# A helical minibinder against an OmpA family protein

A tyrosine stands out from one helix of the target, an OmpA family protein from Betaproteobacteria, beside a hydrophobic patch with a pair of loop arginines at its far end. The starting design was a three-helix minibinder of 63 residues. None of these binders was made or assayed, and both structures and binding effects are computed predictions.

Target sequence: MTPGDEIRGVASASPSPSNDLADKVKGLNLEVVIAVGHTDSVGSDAYNEKLSVKRSEAVKAYLADKGIDASKIYTEGKGEKQPVADNKSADGRAQNRRVEIEVVGTRAK

Starting binder: MSEEELVLLLLIAMYAGAVETEEEVEEAIRRLREEMKRQGKDYPPEVIRRAEEEVREIYRRFR

The binder's first helix lay across target Leu21, Val25, Leu63 and Ile101. The following loop met target Arg55, Arg97 and Arg98, while the third helix covered that tyrosine, target Tyr62. Each candidate was made from, and compared with, the best design so far, called the parent.

## The first helix and the target's tyrosine

L6Q left predicted affinity about where it was, and the parent stayed. Binder Leu6 had packed against target Val25, whereas glutamine only grazed target Leu30. That hydrophobic contact appeared dispensable.

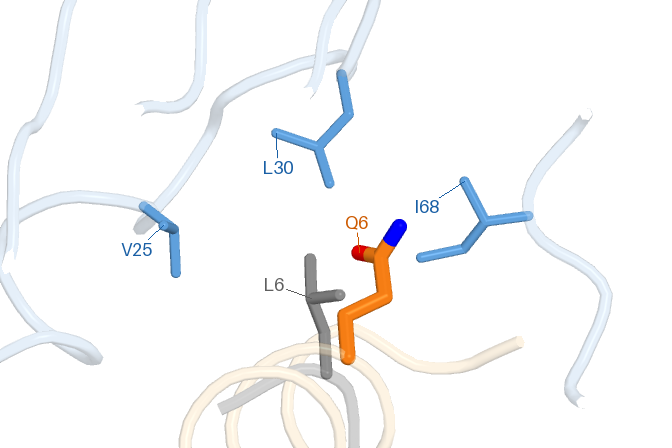
L6Q near target Val25, Leu30 and Ile68, with the old side chain gray, the new one orange and target residues blue. Each close-up shows one of several predicted models, with close polar atoms joined by dashes; only those that persist from model to model count as bonds in the text.

With F62Y, computed binding went up, and this candidate became the parent. In the third helix, binder Phe62 had rested on target Ala58. The tyrosine kept that contact, reached target Ala61, Tyr62 and Asp65, and hydrogen-bonded to the aspartate. The added hydroxyl probably gave the ring a polar anchor without sacrificing its packing.

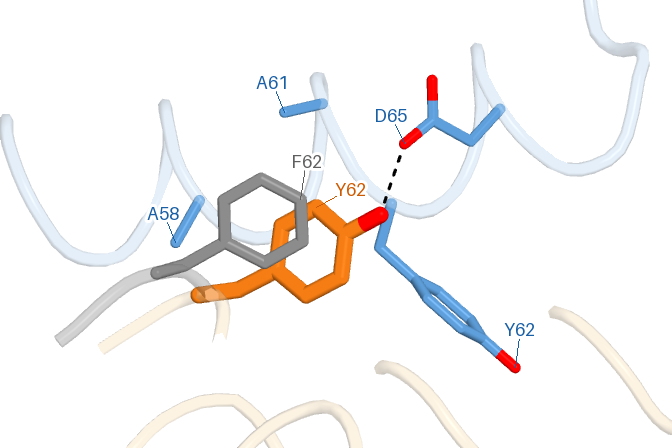
F62Y with target Ala58, Ala61, Tyr62 and Asp65.

## The binder's loop and the flanking helices

M1H/M14I/E24D was a poorer predicted binder and was set aside. At the binder's N terminus, histidine found the backbone of target Lys66, and in the second helix Asp24 preserved the salt bridge to target Arg97. Ile14 held target Ile101 but lost the methionine's contact with target Gly9, while binder Ala18 slipped off target Arg55 and Arg97. No single replacement could be blamed.

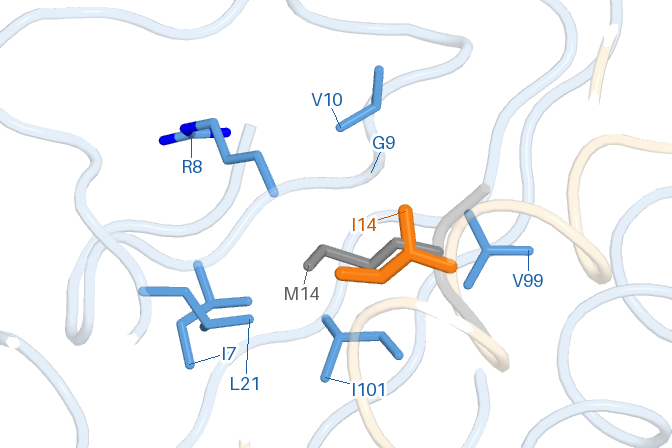
M14I with target Gly9, Val10, Leu21, Val99 and Ile101.

Predicted affinity fell sharply for M1L/A18V/E24R. Leu1 remained peripheral, and Val18 met the same target arginines as alanine had. Arg24, however, traded a salt bridge for a positive charge near target Arg55 and Arg97. Repulsion was a plausible cost, though crowding by the valine may have contributed.

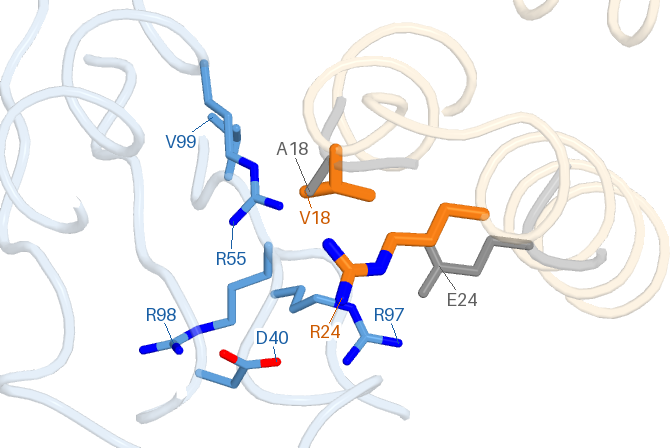
A18V and E24R with target Arg55, Arg97 and Arg98.

M1F/A13L/E54A was also expected to hurt badly. Phe1 settled on target Lys66 and Ile68, and binder Leu13 left target Tyr62 to reach Val59 and Ile101. In the third helix, Ala54 lost the glutamate's hydrogen bond to target Tyr62 and salt bridge to target Lys66. The new hydrophobic contacts apparently could not offset the disruption.

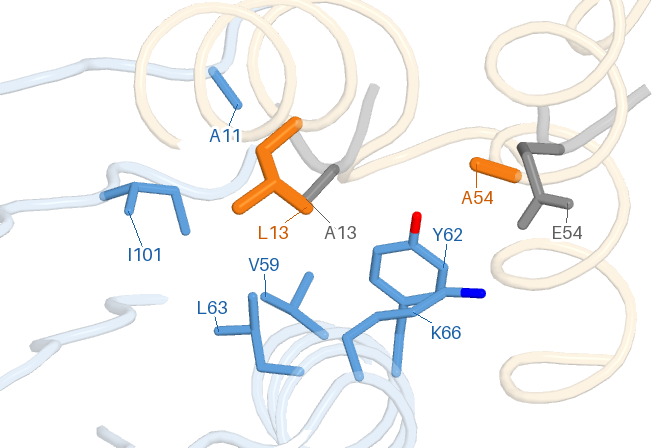
A13L and E54A with target Val59, Tyr62, Leu63, Lys66 and Ile101.

For E54D alone, computed binding went down. Aspartate kept both polar interactions, but binder Leu9 lost target Leu63 and Ile68, and the two Tyr62 residues parted. The shorter side chain may have held its partners only by shifting the surrounding packing.

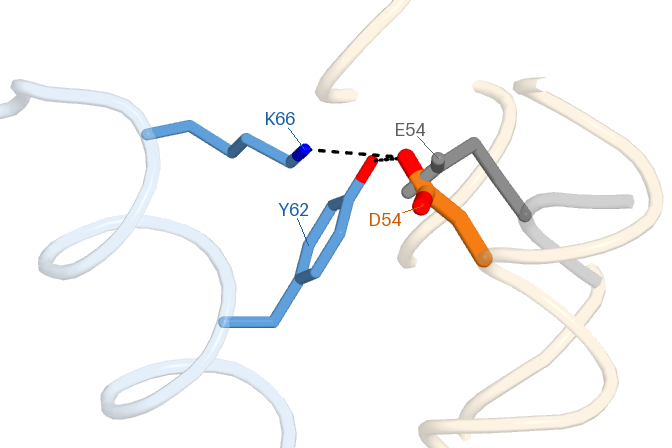
E54D with target Tyr62 and Lys66.

A18V/R31Q/R38E proved a much poorer predicted binder. Val18 left the target arginines for target Ala11, and binder Tyr62 lost its hydrogen bond to target Asp65. Positions 31 and 38, in the second helix, made little contact before or after. Suspicion fell on the valine, although it was not isolated.

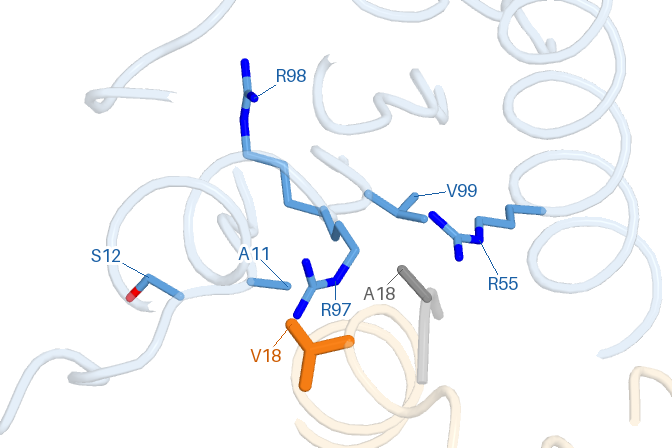
A18V with target Ala11, Arg55, Arg97 and Arg98.

E3D/A18I/E24I brought another large fall in predicted affinity. Near the start of the first helix, Asp3 let go of target Val25 but kept the hydrogen bond to the backbone of target Gly27. Ile18 and Ile24 both lost target Arg97, although binder Glu27 picked it up. The likeliest trouble was again around the arginines, with added bulk and an acid removed.

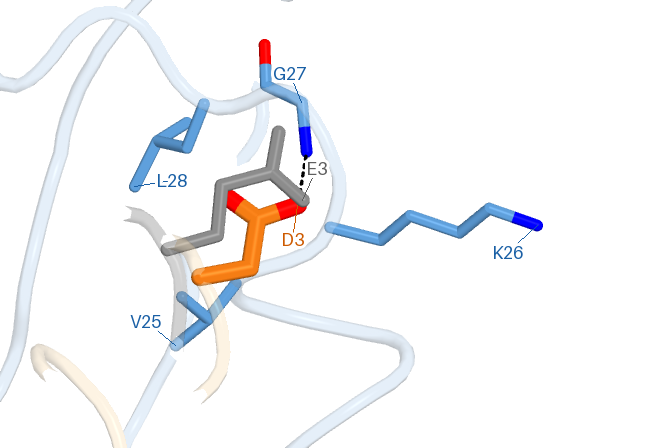
E3D with target Val25, Lys26 and Gly27.

## The target's strands and neighboring surfaces

E3D/M14E/R61N was predicted to be helpful and became the parent. Asp3 behaved as before, and position 61 had no steady contact as either arginine or asparagine. Where Met14 had packed on target Gly9 and Ile101, glutamate hydrogen-bonded to the backbone of target Ser12, Ala13 and Ile101. Exposed backbone amides suit a carboxylate, which may explain the gain, though the replacements were not separated.

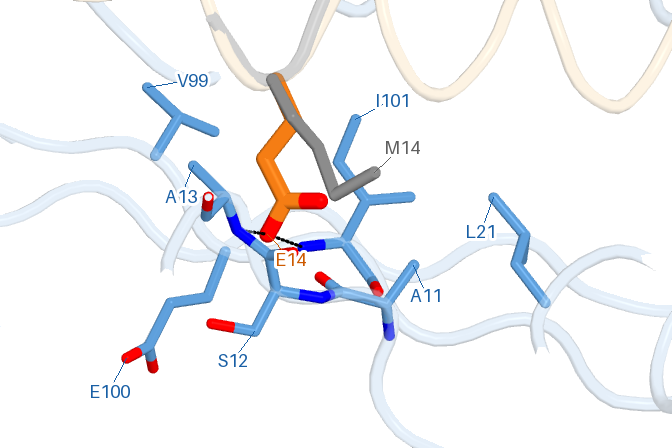
M14E with target Ser12, Ala13 and Ile101.

A18P lowered predicted affinity. Proline retained the packing against the target arginines and added a backbone hydrogen bond to target Arg55, but binder Glu14 lost target Ala13. The ring may have fitted this tight loop position less comfortably than a methyl group.

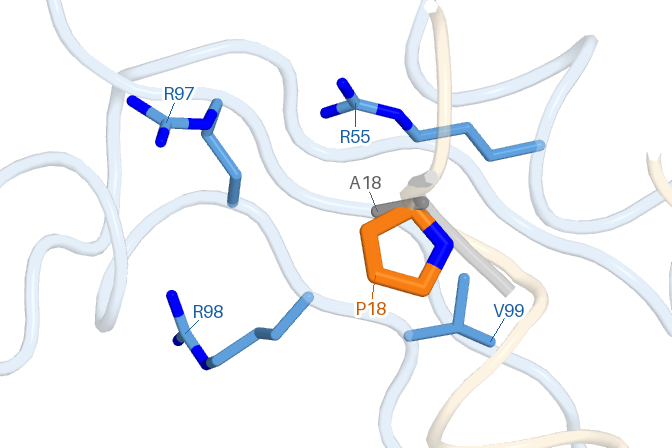
A18P with target Arg55, Arg97 and Arg98.

L9A/E14A/I58F was a better predicted binder and took over as parent. Ala9 kept only target Lys66 from the leucine's contacts, while neighboring binder Leu6 and Leu10 reached target Ile68 and Leu63, respectively. Ala14 exchanged the glutamate's hydrogen bonds for packing on target Ala11 and Ser12. In the third helix, Phe58 extended the isoleucine's contact with target Tyr62 to target Ala58 and Val59. Trimming the first helix while enlarging the third may have improved the overall fit, but the credit belonged to the set.

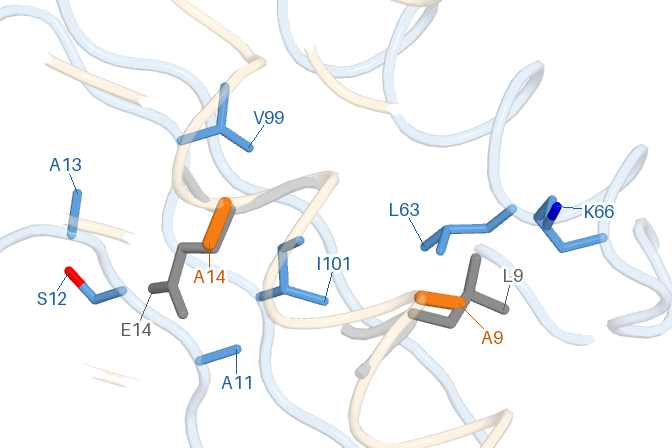
E14A and L9A with target Ala11, Ser12, Leu63 and Lys66.

R31K was predicted to be harmless but no improvement, so the parent stayed. Binder Arg31 had by now formed a hydrogen bond to the backbone of target Ala13. Lysine made no steady contact, suggesting that the bond was worth little.

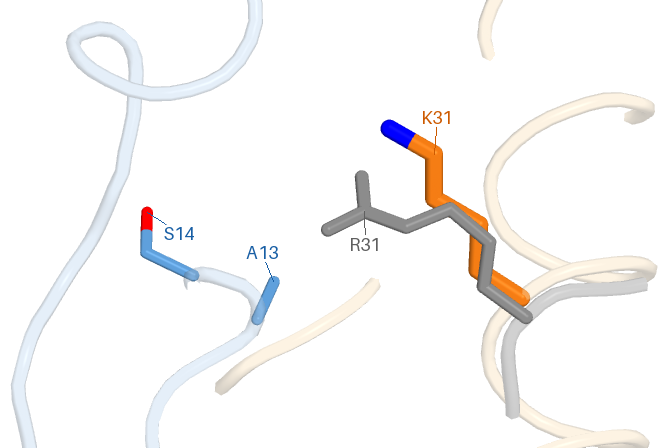
R31K with target Ala13 and Ser14.

Computed binding dropped with D3V/A14W/G17S. Val3 lost the hydrogen bond to target Gly27. Trp14 left target Ala11 and Ser12 for Val99, which Ser17, at the end of the first helix, also touched. Contacts with target Val25, Leu63 and Ile68 were shed elsewhere, as though added bulk had displaced the helix.

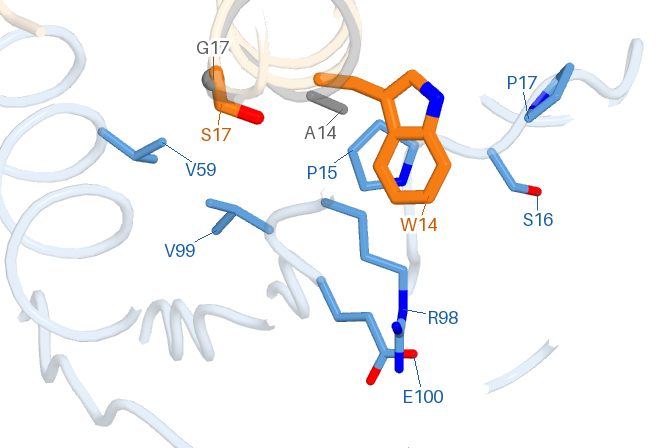
A14W and G17S with target Pro15, Ser16, Pro17 and Val99.

D3E/A14L/V55M was likewise predicted to be harmful. Glu3 kept the backbone hydrogen bond, and Met55 stayed clear of the target. Leu14 added target Ile101, but binder Ala13 lost target Tyr62 and binder Glu24 lost its salt bridge. Once more, a larger hydrophobic residue at position 14 accompanied losses elsewhere.

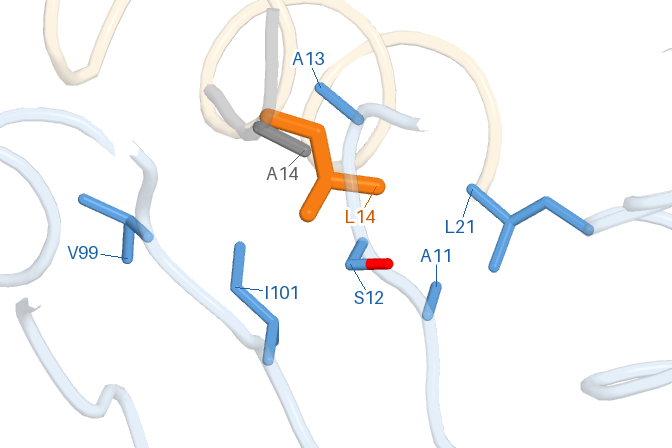
A14L with target Ala11, Ser12 and Ile101.

## The third helix

F58Y made no clear difference to computed binding and was not carried forward. Tyrosine preserved the packing on target Ala58, Val59 and Tyr62 and added a hydrogen bond to the backbone of Val59. That bond may only have repaid the cost of taking the hydroxyl out of water.

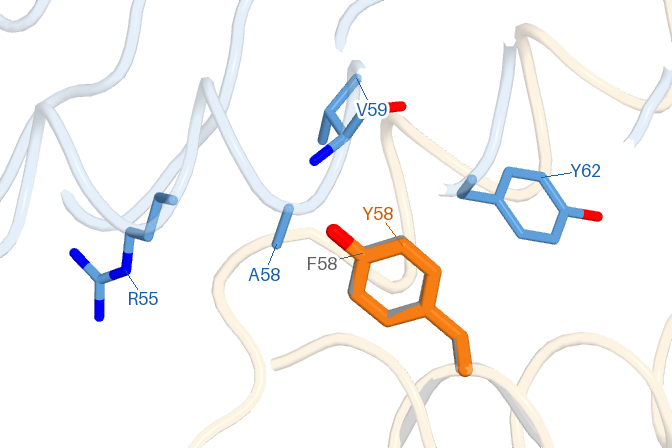
F58Y with target Ala58, Val59 and Tyr62.

Predicted affinity held level with V55M, and the parent was retained. Neither side chain made steady contact with the target. This suggested that the previous candidate carrying Met55 had suffered from its other replacements.

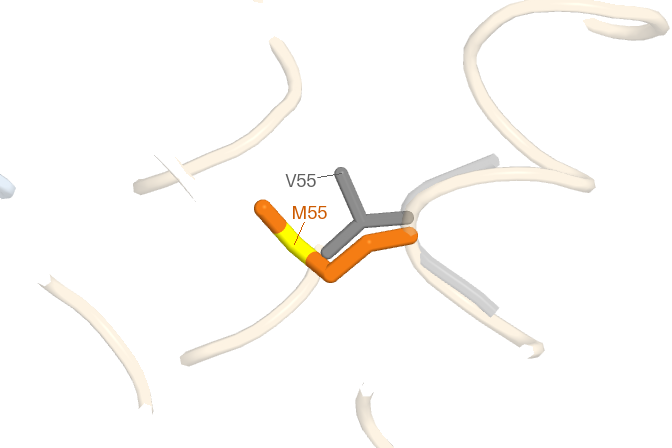
V55M, with no target residue close enough to be drawn.

## The arginine cluster

Y15M/E20R/R63Q was expected to hurt. Met15 touched target Ala13 as tyrosine had, and the C-terminal Gln63 gave up only glancing contacts. In the binder's loop, Arg20 abolished the salt bridge to target Arg55. Reversing a charge beside the arginines was the most plausible cause, though unproven.

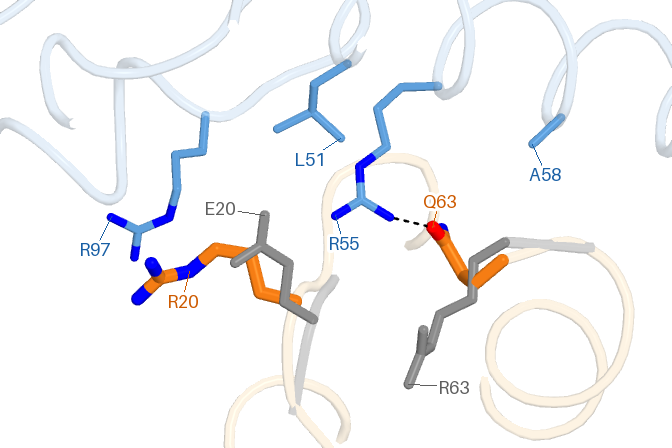
E20R and R63Q with target Leu51, Arg55, Ala58 and Arg97.

With G17Y, computed binding went down steeply. Glycine had only brushed the target, whereas tyrosine pressed against target Arg55, Ala58 and Val59. Binder Ala14 lost target Ala11 and Ser12, and binder Tyr15 lost target Ala13. The ring probably acted as a wedge where the helix needed to lie close.

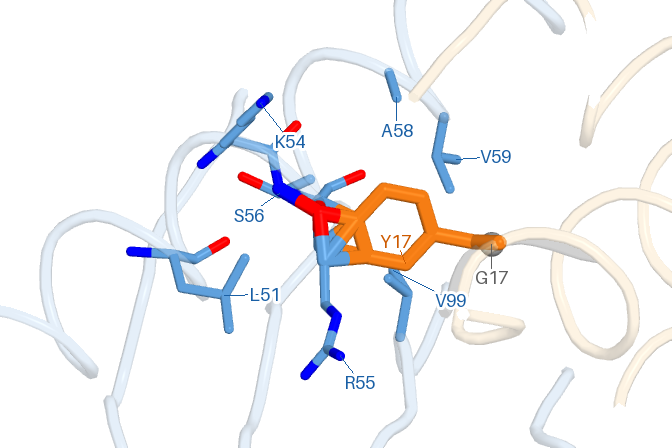
G17Y with target Arg55, Ala58, Val59 and Val99.

A18R was a poorer predicted binder. Arginine gave up the alanine's packing on the target arginines, instead touching target Ala13 and hydrogen-bonding to the backbone of target Ala94 and Arg97. A long, positive side chain seemed ill suited to a snug and already positive site.

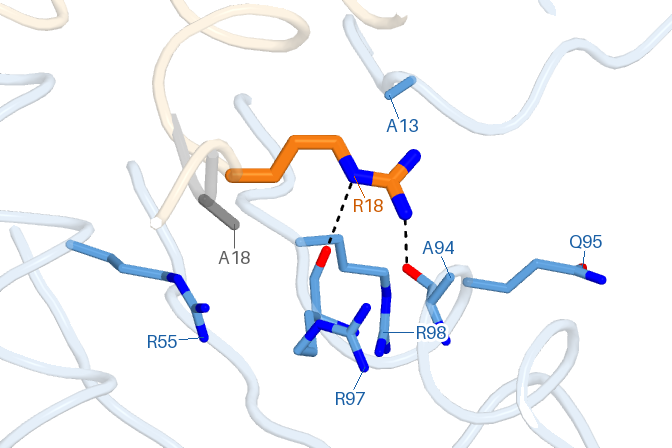
A18R with target Ala13, Arg55, Ala94, Arg97 and Arg98.

## What the target wants

The best design was the L9A/E14A/I58F candidate, which differed from the start by E3D/L9A/M14A/I58F/R61N/F62Y. It was a far better predicted binder than the starting design, with a confidently modelled interface.

Final binder: MSDEELVLALLIAAYAGAVETEEEVEEAIRRLREEMKRQGKDYPPEVIRRAEEEVREFYRNYR

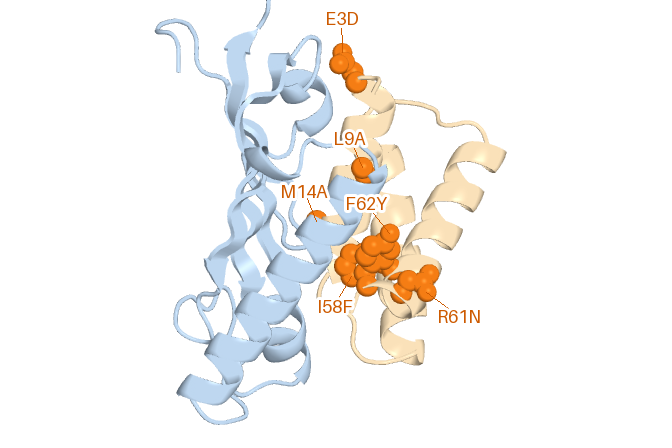
The final complex, with the target pale blue, the binder pale orange and the side chains that differ from the start as orange spheres.

The predictions favored a first helix lying close to the hydrophobic patch, with binder Val7, Leu10 and Leu11 covering target Leu21, Val25 and Leu63, and small residues at binder positions 9, 13, 14, 17 and 18. The evidence was most direct for Gly17 and Ala18, and position 14 also accommodated glutamate.

Around target Tyr62, they favored aromatic rings on the third helix: phenylalanine or tyrosine at binder position 58, and tyrosine at 62 to reach target Asp65. Binder position 54 preferred glutamate to aspartate for bridging target Tyr62 and Lys66. The best design also kept acids at binder positions 20 and 24, facing target Arg55 and Arg97, and at 3, facing the Gly27 backbone.

The changes to avoid, by these predictions, were added bulk near the end of the first helix and positive charge beside the target's arginines. Extra contacts did not pay when established packing was lost around them.